# Mutating a minibinder against the kinase SAPK9

The target is SAPK9, a serine/threonine protein kinase from flowering plants. The binding site spans loops around its catalytic region and several neighbouring helices.

Target sequence: MERAAAGPLGMEMPIMHDGDRYELVKEIGSGNFGVARLMRNRASGDLVAVKYIDRGEKIDENVQREIINHRSLRHPNIIRFKEVILTPTHLAIVMEYASGGELFERICSAGRFSEDEARFFFQQLISGVSYCHSMQVCHRDLKLENTLLDGSTAPRLKICDFGYSKSSVLHSQPKSTVGTPAYIAPEVLLKKEYDGKIADVWSCGVTLYVMLVGAYPFEDPEDPKNFRKTIQKILGVQYSIPDYVHISPECRDLITRIFVGNPASRITMPEIKNHPWFMKNIPADLMDDGMVSNQYEEPDQPMQNMNEIMQILAEATIPAAGTSGINQFLTDSLDLDDDMEDMDSDLDLDIESSGEIVYAM

Starting binder sequence: DEEAEEWRKDTLTILDWLEFLAEKNGDDEAYEETQEVMELVRSGGIDASDEDDRLEAYERIKAIFERLGLDDSQFYR

The predicted pose of the binder on its target:
């Protein structure tokens, strides 16, 4: 294996050295933004997800900020950042792999959840989201596609893409697939400035509703692609729980406190955590944020040094050495160095789950 | 073709509710730009089969999102 060319600082850059520490298991997705791969840590045997983003302009300030924010998050219900690795052609982002697929797929298979099962996942969702809020990080795009499960018998919910922006990656090419506004809080649609923490509460409520009902609260199931109608229902807070869905008065109370159009009047994360429905059968480890950290203990490697991360990110902004400088003609004809990074790096959860397009609801 | 028609339908769907939100926000410039893009897509002035035209439409739509304070990533995949 040849060494990668030295970077501008004379530093020896790792080549596809993920082969030195990580063994390829399979590709789990591709797109315009990069490649996602399932890898195995050779030392520990643990599985990881690795997202590859082309070096150069794709590594903008938003991508860098989001990686640094993700590194700071350590919670059992948040997909864990592990490290960044610089390859000759790409920035590789190594993170926890959630082998159990999307929560959405589990809901589809069940039709809808019982209150007990919905509470089981909702408690974990709120634990993860409230943790990120305490770290001053809002998701702003919570949805079923960002909600994964690990492969354990009592599945652990894993939120991914916390704080990641997808728009910077989309600048290279338009996409034809339309996402749904079904998760978006009314104030996000009406105001240029809003409280992201309280907007995330609304999105959690939509997730809870979908678990209990098997359908979105503000979508017409007969016309799900009519987004104007969906937005009108969101703005008017026009939803109902179908007669065939039997939920407790406590559950209904919680839902009604979440789906409040005025964010100043909406139930807050601390209030949700004290709500009778939420507290029923709550595991002791979720009753105290300090006890959650006691369960989070799996360091298969030391946390990567922040200065190292920042140096790697800065170097990743410089296009691959083989494409720099003089070879304009060959660069145009040999733009094949980008072929292994045609995957959606900011949609890695969607890569593992398989198309959760709201229209399917 | 099929892909171009699907893109066209999806794009008009997005523009329809952007028009509604621009009106709701009282943003006349966003409303007018949304209507202009809608007309170009409907008339074929923006050619749904042409990749460069689709990119132009996306950039104009993204600017409408930004003007309205919305994150386009929540509406595209």
């Amino acid at each position: 294996m040849e060494r990668a060319a030295a970077g501008p600082l004379g530093m020896e850059m790792p080549i596809m050295h993920d082969g030195d520490r990580y063994e390829l298991v399979k590709e789990i997705g591709s797109g315009n933004f990069g490649v996602a791969r399932l890898m195995r840590n050779r030392a520990s045997g643990d599985l990881v997800a690795v997202k590859y983003i082309d070096r150069g302009e794709k590594i903008d300030e938003n991508v860098q900020r989001e990686i640094i924010n993700h590194r700071s998050l350590r919670h059992p219900n948040i997909i864990r950042f592990k490290e960044v690795i610089l390859t000759p052609t790409h920035l590789a982002i190594v993170m926890e792999y959630a082998s159990g697929g999307e929560l959405f797929e589990r809901i589809c298979s069940a039709g809808r959840f019982s209150e007990d099962e919905a509470r089981f996942f909702f408690q974990q969702l709120i634990s993860g989201v409230s943790y990120c809020h305490s770290m001053q990080v809002c998701h702003r795009d919570l949805k079923l596609e960002n909600t994964l499960l690990d492969g354990s018998t009592a599945p652990r919910l894993k939120i991914c893409d916390f704080g990641y922006s997808k728009s910077s990656v989309l600048h290279s090419q338009p996409k034809s697939t339309v996402g749904t506004p079904a998760y978006i809080a009314p104030e996000v649609l009406l105001k240029k400035e809003y409280d992201g923490k309280i907007a995330d509460v609304w999105s959690c409520g939509v997730t809870l509703y979908v678990m209990l009902v098997g359908a979105y609260p503000f979508e017409d199931p007969e016309d799900p692609k009519n987004f104007r109608k969906t937005i009108q229902k969101i703005l008017g807070v026009q939803y109902s729980i179908p007669d065939y869905v039997h939920i407790s008065p406590e559950c209904r109370d919680l839902i009604t406190r979440i789906f409040v159009g005025n964010p100043a009047s909406r139930i807050t994360m601390p209030e949700i955590k004290n709500h009778p429905w939420f507290m029923k059968n709550i595991p002791a480890d979720l009753m105290d944020d300090g006890m959650v950290s006691n369960q989070y203990e799996e360091p298969d490697q030391p946390m990567q040094n922040m200065n190292e991360i920042m140096q790697i990110l800065a170097e990743a902004t410089i296009p691959a050495a083989g494409t720099s400088g003089i070879n304009q003609f060959l660069t145009d004809s040999l733009d094949l160095d980008d072929d292994m990074e045609d995957m959606d790096s900011d949609l890695d959860l969607d890569i593992e789950s398989s198309g959760e397009i709201v229209y399917a609801m | 073709d099929e892909e171009a028609e699907e893109w066209r339908k999806d794009t008009l769907t997005i523009l329809d509710w952007l028009e509604f939100l621009a009106e709701k926000n009282g943003d006349d410039e966003a409303y007018e730009e949304t209507q202009e893009v809608m007309e170009l897509v409907r008339s074929g002035g923006i050619d749904a089969s042409d990749e460069d035209d689709r990119l132009e439409a996306y950039e104009r739509i993204k600017a409408i999102f930004e003007r309205l304070g919305l994150d386009d990533s929540q509406f595209y995949r």

All structures and outcomes here are computed, and none has been confirmed by experiment. Every mutation is in the 77-residue binder, so residues numbered above 77 belong to the target.

In the starting model, binder helix 1 lies against target Val178, Phe227, Arg228, Ile231 and Gln232. Helix 3 touches target Leu170 and Pro174, and the binder's tail forms backbone hydrogen bonds with Thr177 and Gly179.

## 1. L55S and G69K

If you ordered the L55S, G69K mutant, should you expect better or worse binding than from the starting design?

Neither; predicted binding is about the same, and the starting design stays. Leu55 in helix 3 only grazes target His171 and Pro174, and serine makes no lasting contact. In the tail, Lys69 rests against target Lys191, which glycine hardly reached. The binder shifts, gaining a hydrogen bond from Asn25 to Lys191 but losing one between Asp16 and Arg228, so gains and losses may cancel.

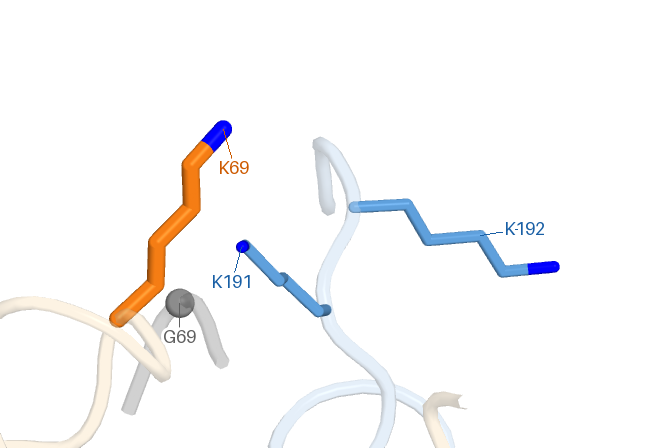
G69K is shown near target Lys191 and Lys192, with the old side chain gray, the new one orange and target residues blue. Each close-up shows one of several predicted models, with close polar atoms joined by dashes; only those that persist from model to model count as bonds in the text.

## 2. L21E and Q74F

Do L21E and Q74F leave binding better or worse?

Far worse, by prediction, and both are dropped. Leu21 in helix 1 lay against target Ile231, while Gln74 in the tail touched Ile184 and hydrogen-bonded to the Arg140 backbone. The mutant cannot be placed reliably on the target. A charge beside a hydrophobic patch and the loss of a hydrogen-bonding amide are both plausible costs, but this pair cannot separate them.

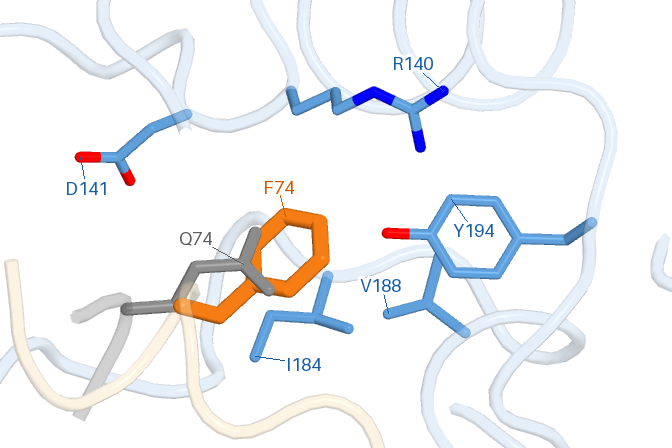
Q74F is shown with target Arg140, Asp141, Ile184, Val188 and Tyr194.

## 3. R54K

Is the R54K mutant worth pursuing?

Not for binding, which is predicted to be unchanged, so Arg54 stays. This helix 3 residue skims target Pro174, and lysine skims the neighbouring Gln173. The mutation keeps the positive charge and exchanges one marginal contact for another.

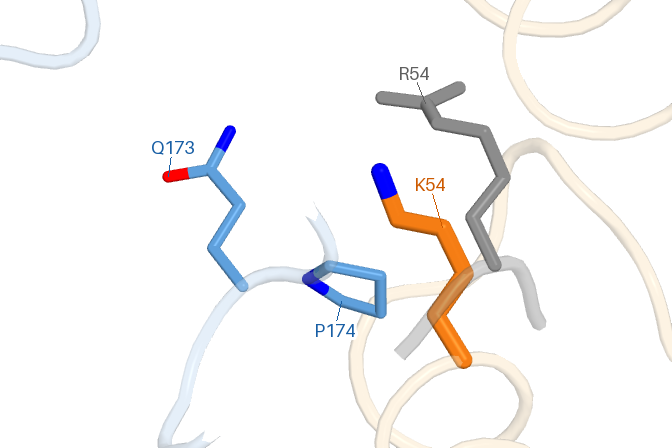
R54K is shown beside target Gln173 and Pro174.

## 4. R54M and L70A

Do R54M and L70A improve the fit to the target?

No, modelled binding is far worse, and neither is kept. Arg54 had little contact to lose, whereas Leu70 in the tail sat against target Leu189. Alanine may leave a hydrophobic gap or weaken the tail's support, but the mutant has no dependable bound structure in which to check either mutation.

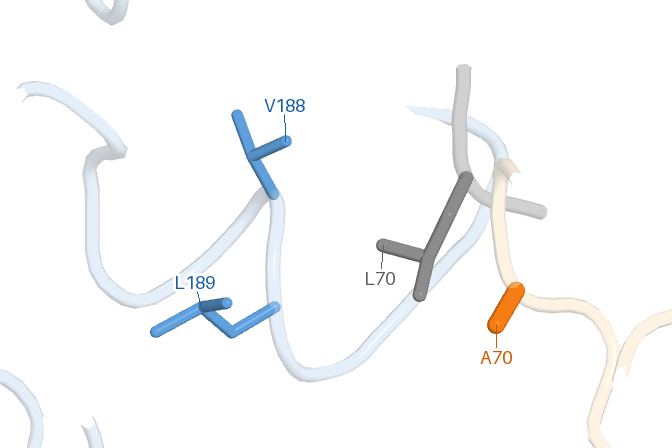
L70A is shown beside target Val188 and Leu189.

## 5. T13F and Y58W

With T13F and Y58W, is binding increased, decreased or unchanged?

Decreased in the prediction, so the starting design remains the best design so far. Thr13 in helix 1 contacted target Phe227, and Tyr58 in helix 3 contacted Leu170 and Pro174. Both replacements are larger and could crowd those surfaces. The mutant's placement is uncertain, and neither mutation can be blamed alone.

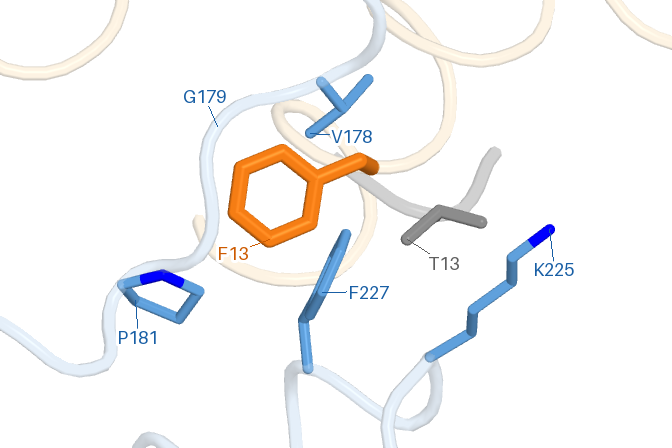
T13F is shown with target Val178, Gly179, Pro181, Lys225 and Phe227.

## 6. F75L

Does F75L damage binding?

It doesn't; computed binding is stable, though with no gain Phe75 stays. Leucine gives up the ring's packing against target Pro181 and Ile184, and the shifted binder loses the contact between Leu70 and Leu189. The backbone hydrogen bond to target Gly179 survives, suggesting that the main chain matters more here than the ring.

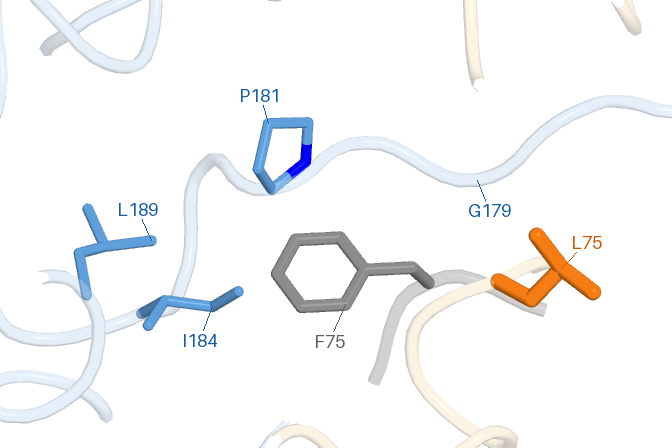
F75L is shown with target Gly179, Pro181, Ile184 and Leu189.

## 7. I14V and N25K

Suppose you order the I14V, N25K mutant: should it bind better or worse than the best design so far?

Better; predicted binding improves, and both helix 1 mutations are carried forward. Val14 keeps isoleucine's contact with target Val178. Asn25 scarcely reached the target, but the longer Lys25 hydrogen-bonds to the Leu189 backbone and lies against Leu190.

As the binder shifts, its Lys24 meets target Leu190 and Leu235, while Leu21 leaves Ile231. The added reach at position 25 is a plausible explanation, although the smaller valine may also help the helix settle.

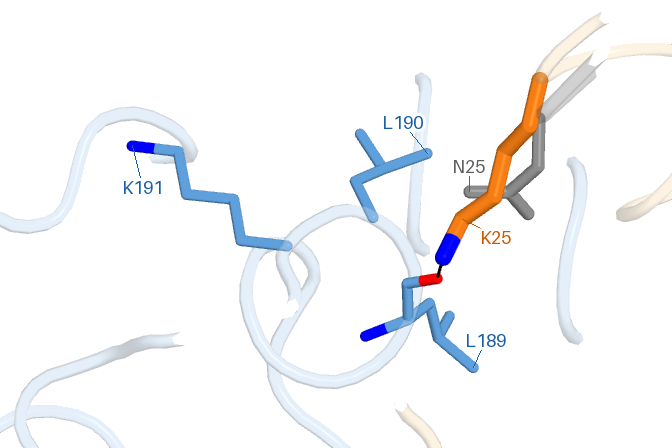
N25K is shown with target Leu189, Leu190 and Lys191.

## 8. T13N and D72P

Do T13N and D72P leave the binder holding its target better or worse?

Better, in the model, and both join the best design so far. Asn13 preserves the contact with target Phe227 and adds a hydrogen bond to the Lys225 backbone, a job suited to a small amide. Position 72 has no persistent target contact before or after, but proline might stiffen the tail. The binder also moves, and either mutation could contribute.

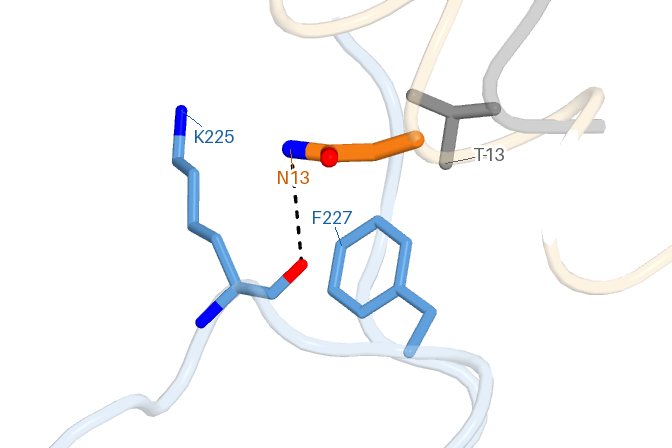
T13N is shown beside target Lys225 and Phe227.

## 9. L55E and R67K

Is the L55E, R67K mutant worth taking further?

Not for binding, which is expected to stay about level, so both are set aside. Neither leucine nor glutamate at 55 holds a target contact, and both arginine and lysine at 67 merely brush target Lys192. These helix 3 positions appear peripheral.

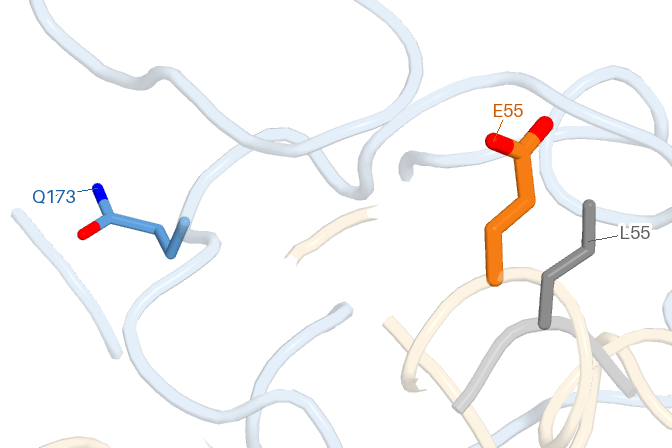
L55E is shown with target Gln173.

## 10. F75I

Does F75I make the interface more complementary?

No, predicted binding is unchanged, and Phe75 is retained. Isoleucine keeps the Gly179 backbone bond and touches target Val178 and Pro181, where the ring touched Pro181 and Ile184. In the shifted complex, binder Gln74 picks up Ile184, while Ser73 leaves Lys166 and Arg77 loses its backbone bond to Thr177. Like F75L, this suggests that several hydrophobic shapes can serve here.

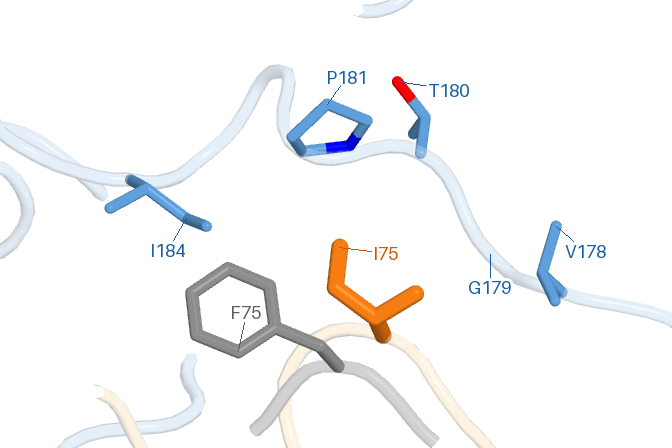
F75I is shown with target Val178, Gly179, Thr180, Pro181 and Ile184.

## 11. R54M and L55F

Would you class binding after R54M and L55F as increased, decreased or unchanged?

Unchanged, as computed, and neither is adopted. Neither new side chain settles on the target, although the binder moves and its Leu70 gains contact with Val188. Tolerance of R54M here points toward L70A as the problem in mutant 4, with the caution that the surrounding sequence differs.

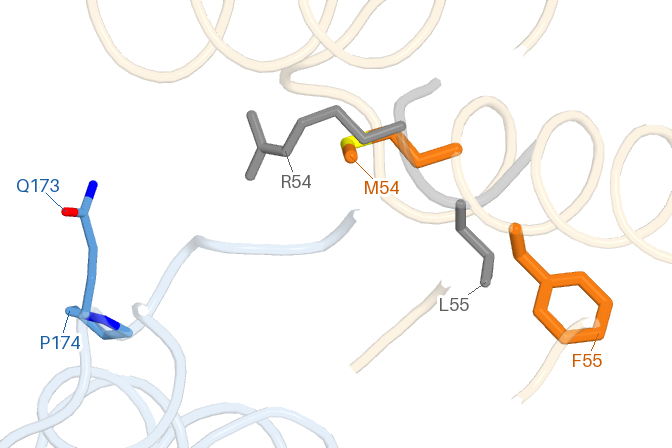
L55F and R54M are shown with target Gln173 and Pro174.

## 12. W17M

Does W17M harm binding to the target?

It doesn't; predicted binding improves, and this mutant becomes the best design so far. Trp17 in helix 1 contacted target Phe227, Arg228 and Ile231, and methionine keeps Phe227 and Ile231. The binder repositions so that Asp10 meets target Lys225 and Val14 meets Phe227, while Ser73 leaves Lys166. A slimmer, flexible side chain probably lets the helix fit this hydrophobic patch more closely.

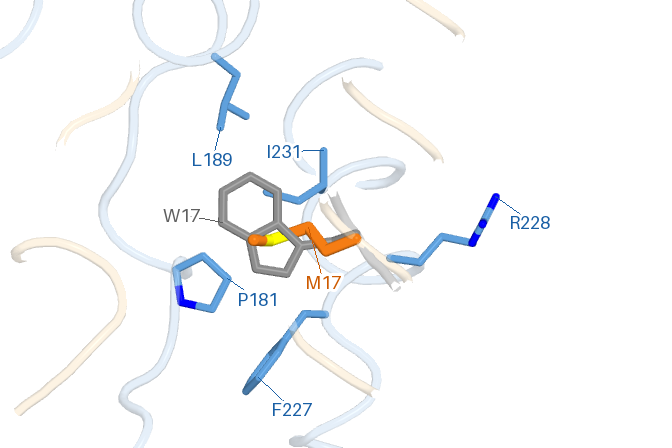
W17M is shown with target Pro181, Leu189, Phe227, Arg228 and Ile231.

## 13. K25M and E59M

Before ordering the K25M, E59M mutant, would you expect it to bind better or worse?

Neither; modelled binding is about the same, and the pair is not kept. Met25 still lies against target Leu190 but loses lysine's hydrogen bond to Leu189. Met59 in helix 3 gives up a faint contact with target Ser172. Elsewhere, binder Arg67, Ser73 and Arg77 gain contacts with Lys192, Lys166 and Ser176, respectively. The bond from position 25 may be dispensable, or these gains may offset its loss.

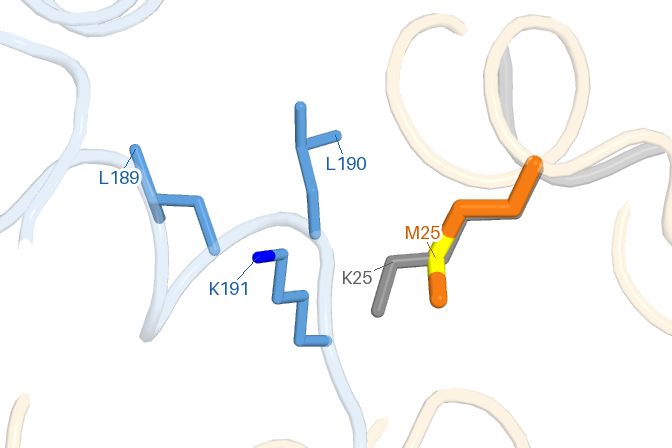
K25M is shown with target Leu189, Leu190 and Lys191.

## 14. K25R and S73D

Is binding better or worse with K25R and S73D?

Neither; it looks about equal in the prediction, so Lys25 and Ser73 stay. Arg25 hydrogen-bonds to the backbones of target Leu189 and Leu190 and rests on Leu190 and Lys191. Where Ser73 made only glancing contacts, Asp73 meets target Lys166 and hydrogen-bonds to Ser168. Other additions include a salt bridge from binder Asp71 to Lys166. The richer contacts do not explain the flat outcome, though stripping water from charged groups can cost as much as pairing them returns.

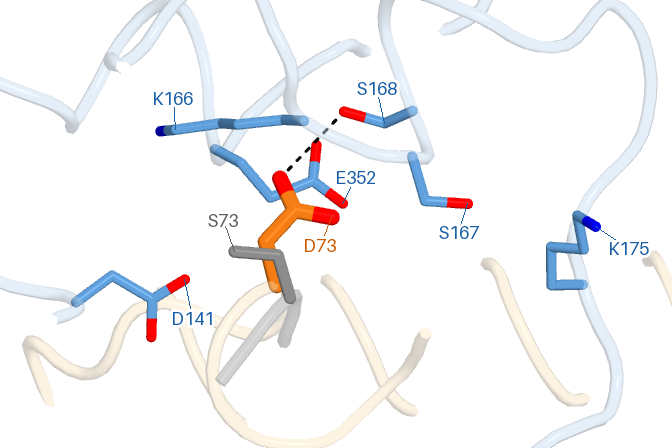
S73D is shown with nearby target residues, including Asp141, Lys166, Ser167 and Ser168.

## 15. F20N and K25N

Is the F20N, K25N mutant worth pursuing for binding?

No, it is predicted to bind worse and is discarded. Phe20 in helix 1 spanned target Arg228, Ile231, Gln232 and Leu235, while Asn20 in the shifted binder reaches only Arg228. Asn25 loses the Leu189 hydrogen bond and only grazes Leu189 and Leu190. Both short polar side chains give up hydrophobic packing, so both may share in the loss.

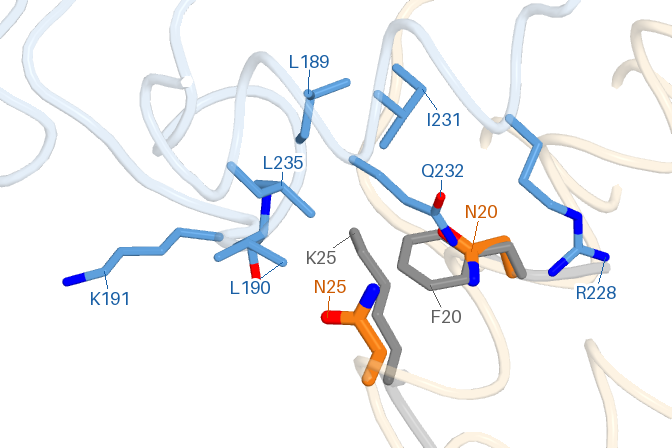
F20N and K25N are shown with target Leu189, Leu190, Lys191, Arg228, Ile231, Gln232 and Leu235.

## The best design and what SAPK9 favors

The best design overall is mutant 12, which carries T13N, I14V, W17M, N25K and D72P. It is predicted to bind far better than the start, and its interface is modelled with confidence.

Final binder sequence: DEEAEEWRKDTLNVLDMLEFLAEKKGDDEAYEETQEVMELVRSGGIDASDEDDRLEAYERIKAIFERLGLDPSQFYR

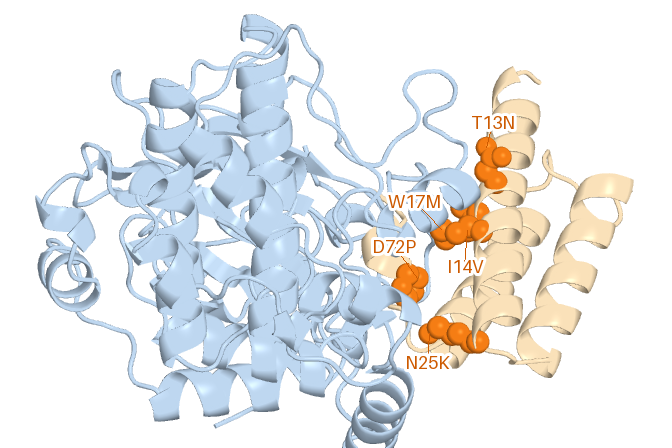
The whole final complex is shown with the target pale blue, the binder pale orange and side chains that differ from the start as orange spheres.

The predictions favor a helix 1 with a hydrophobic face: Val14 and Met17 against target Val178, Phe227 and Ile231, Phe20 reaching across to Leu235, and Leu21 on Leu189. At 17, methionine is preferred to tryptophan. Polar residues border this face, with Glu6 and Asp10 pairing with target Lys225, Asp16 and Glu19 pairing with Arg228, and Asn13 bonding to the Lys225 backbone. Position 25 appears to need enough length to reach target Leu190, which lysine, arginine and methionine all supply.

In the tail, the models favor Leu70 beside target Leu189, a hydrogen bond from Gln74 to the Arg140 backbone, and main-chain pairing of positions 75 and 77 with Gly179 and Thr177. Position 75 accepts phenylalanine, leucine or isoleucine, while the mutations tried at 54, 55, 59 and 67 in helix 3 offer no evident gain.

The predictions disfavor added bulk at 13 and 58, a charge at 21 with an aromatic ring at 74, short polar residues at 20 and 25, and probably a shortened side chain at 70. Each of these warnings comes from paired mutations, so it applies most firmly to the pair tested.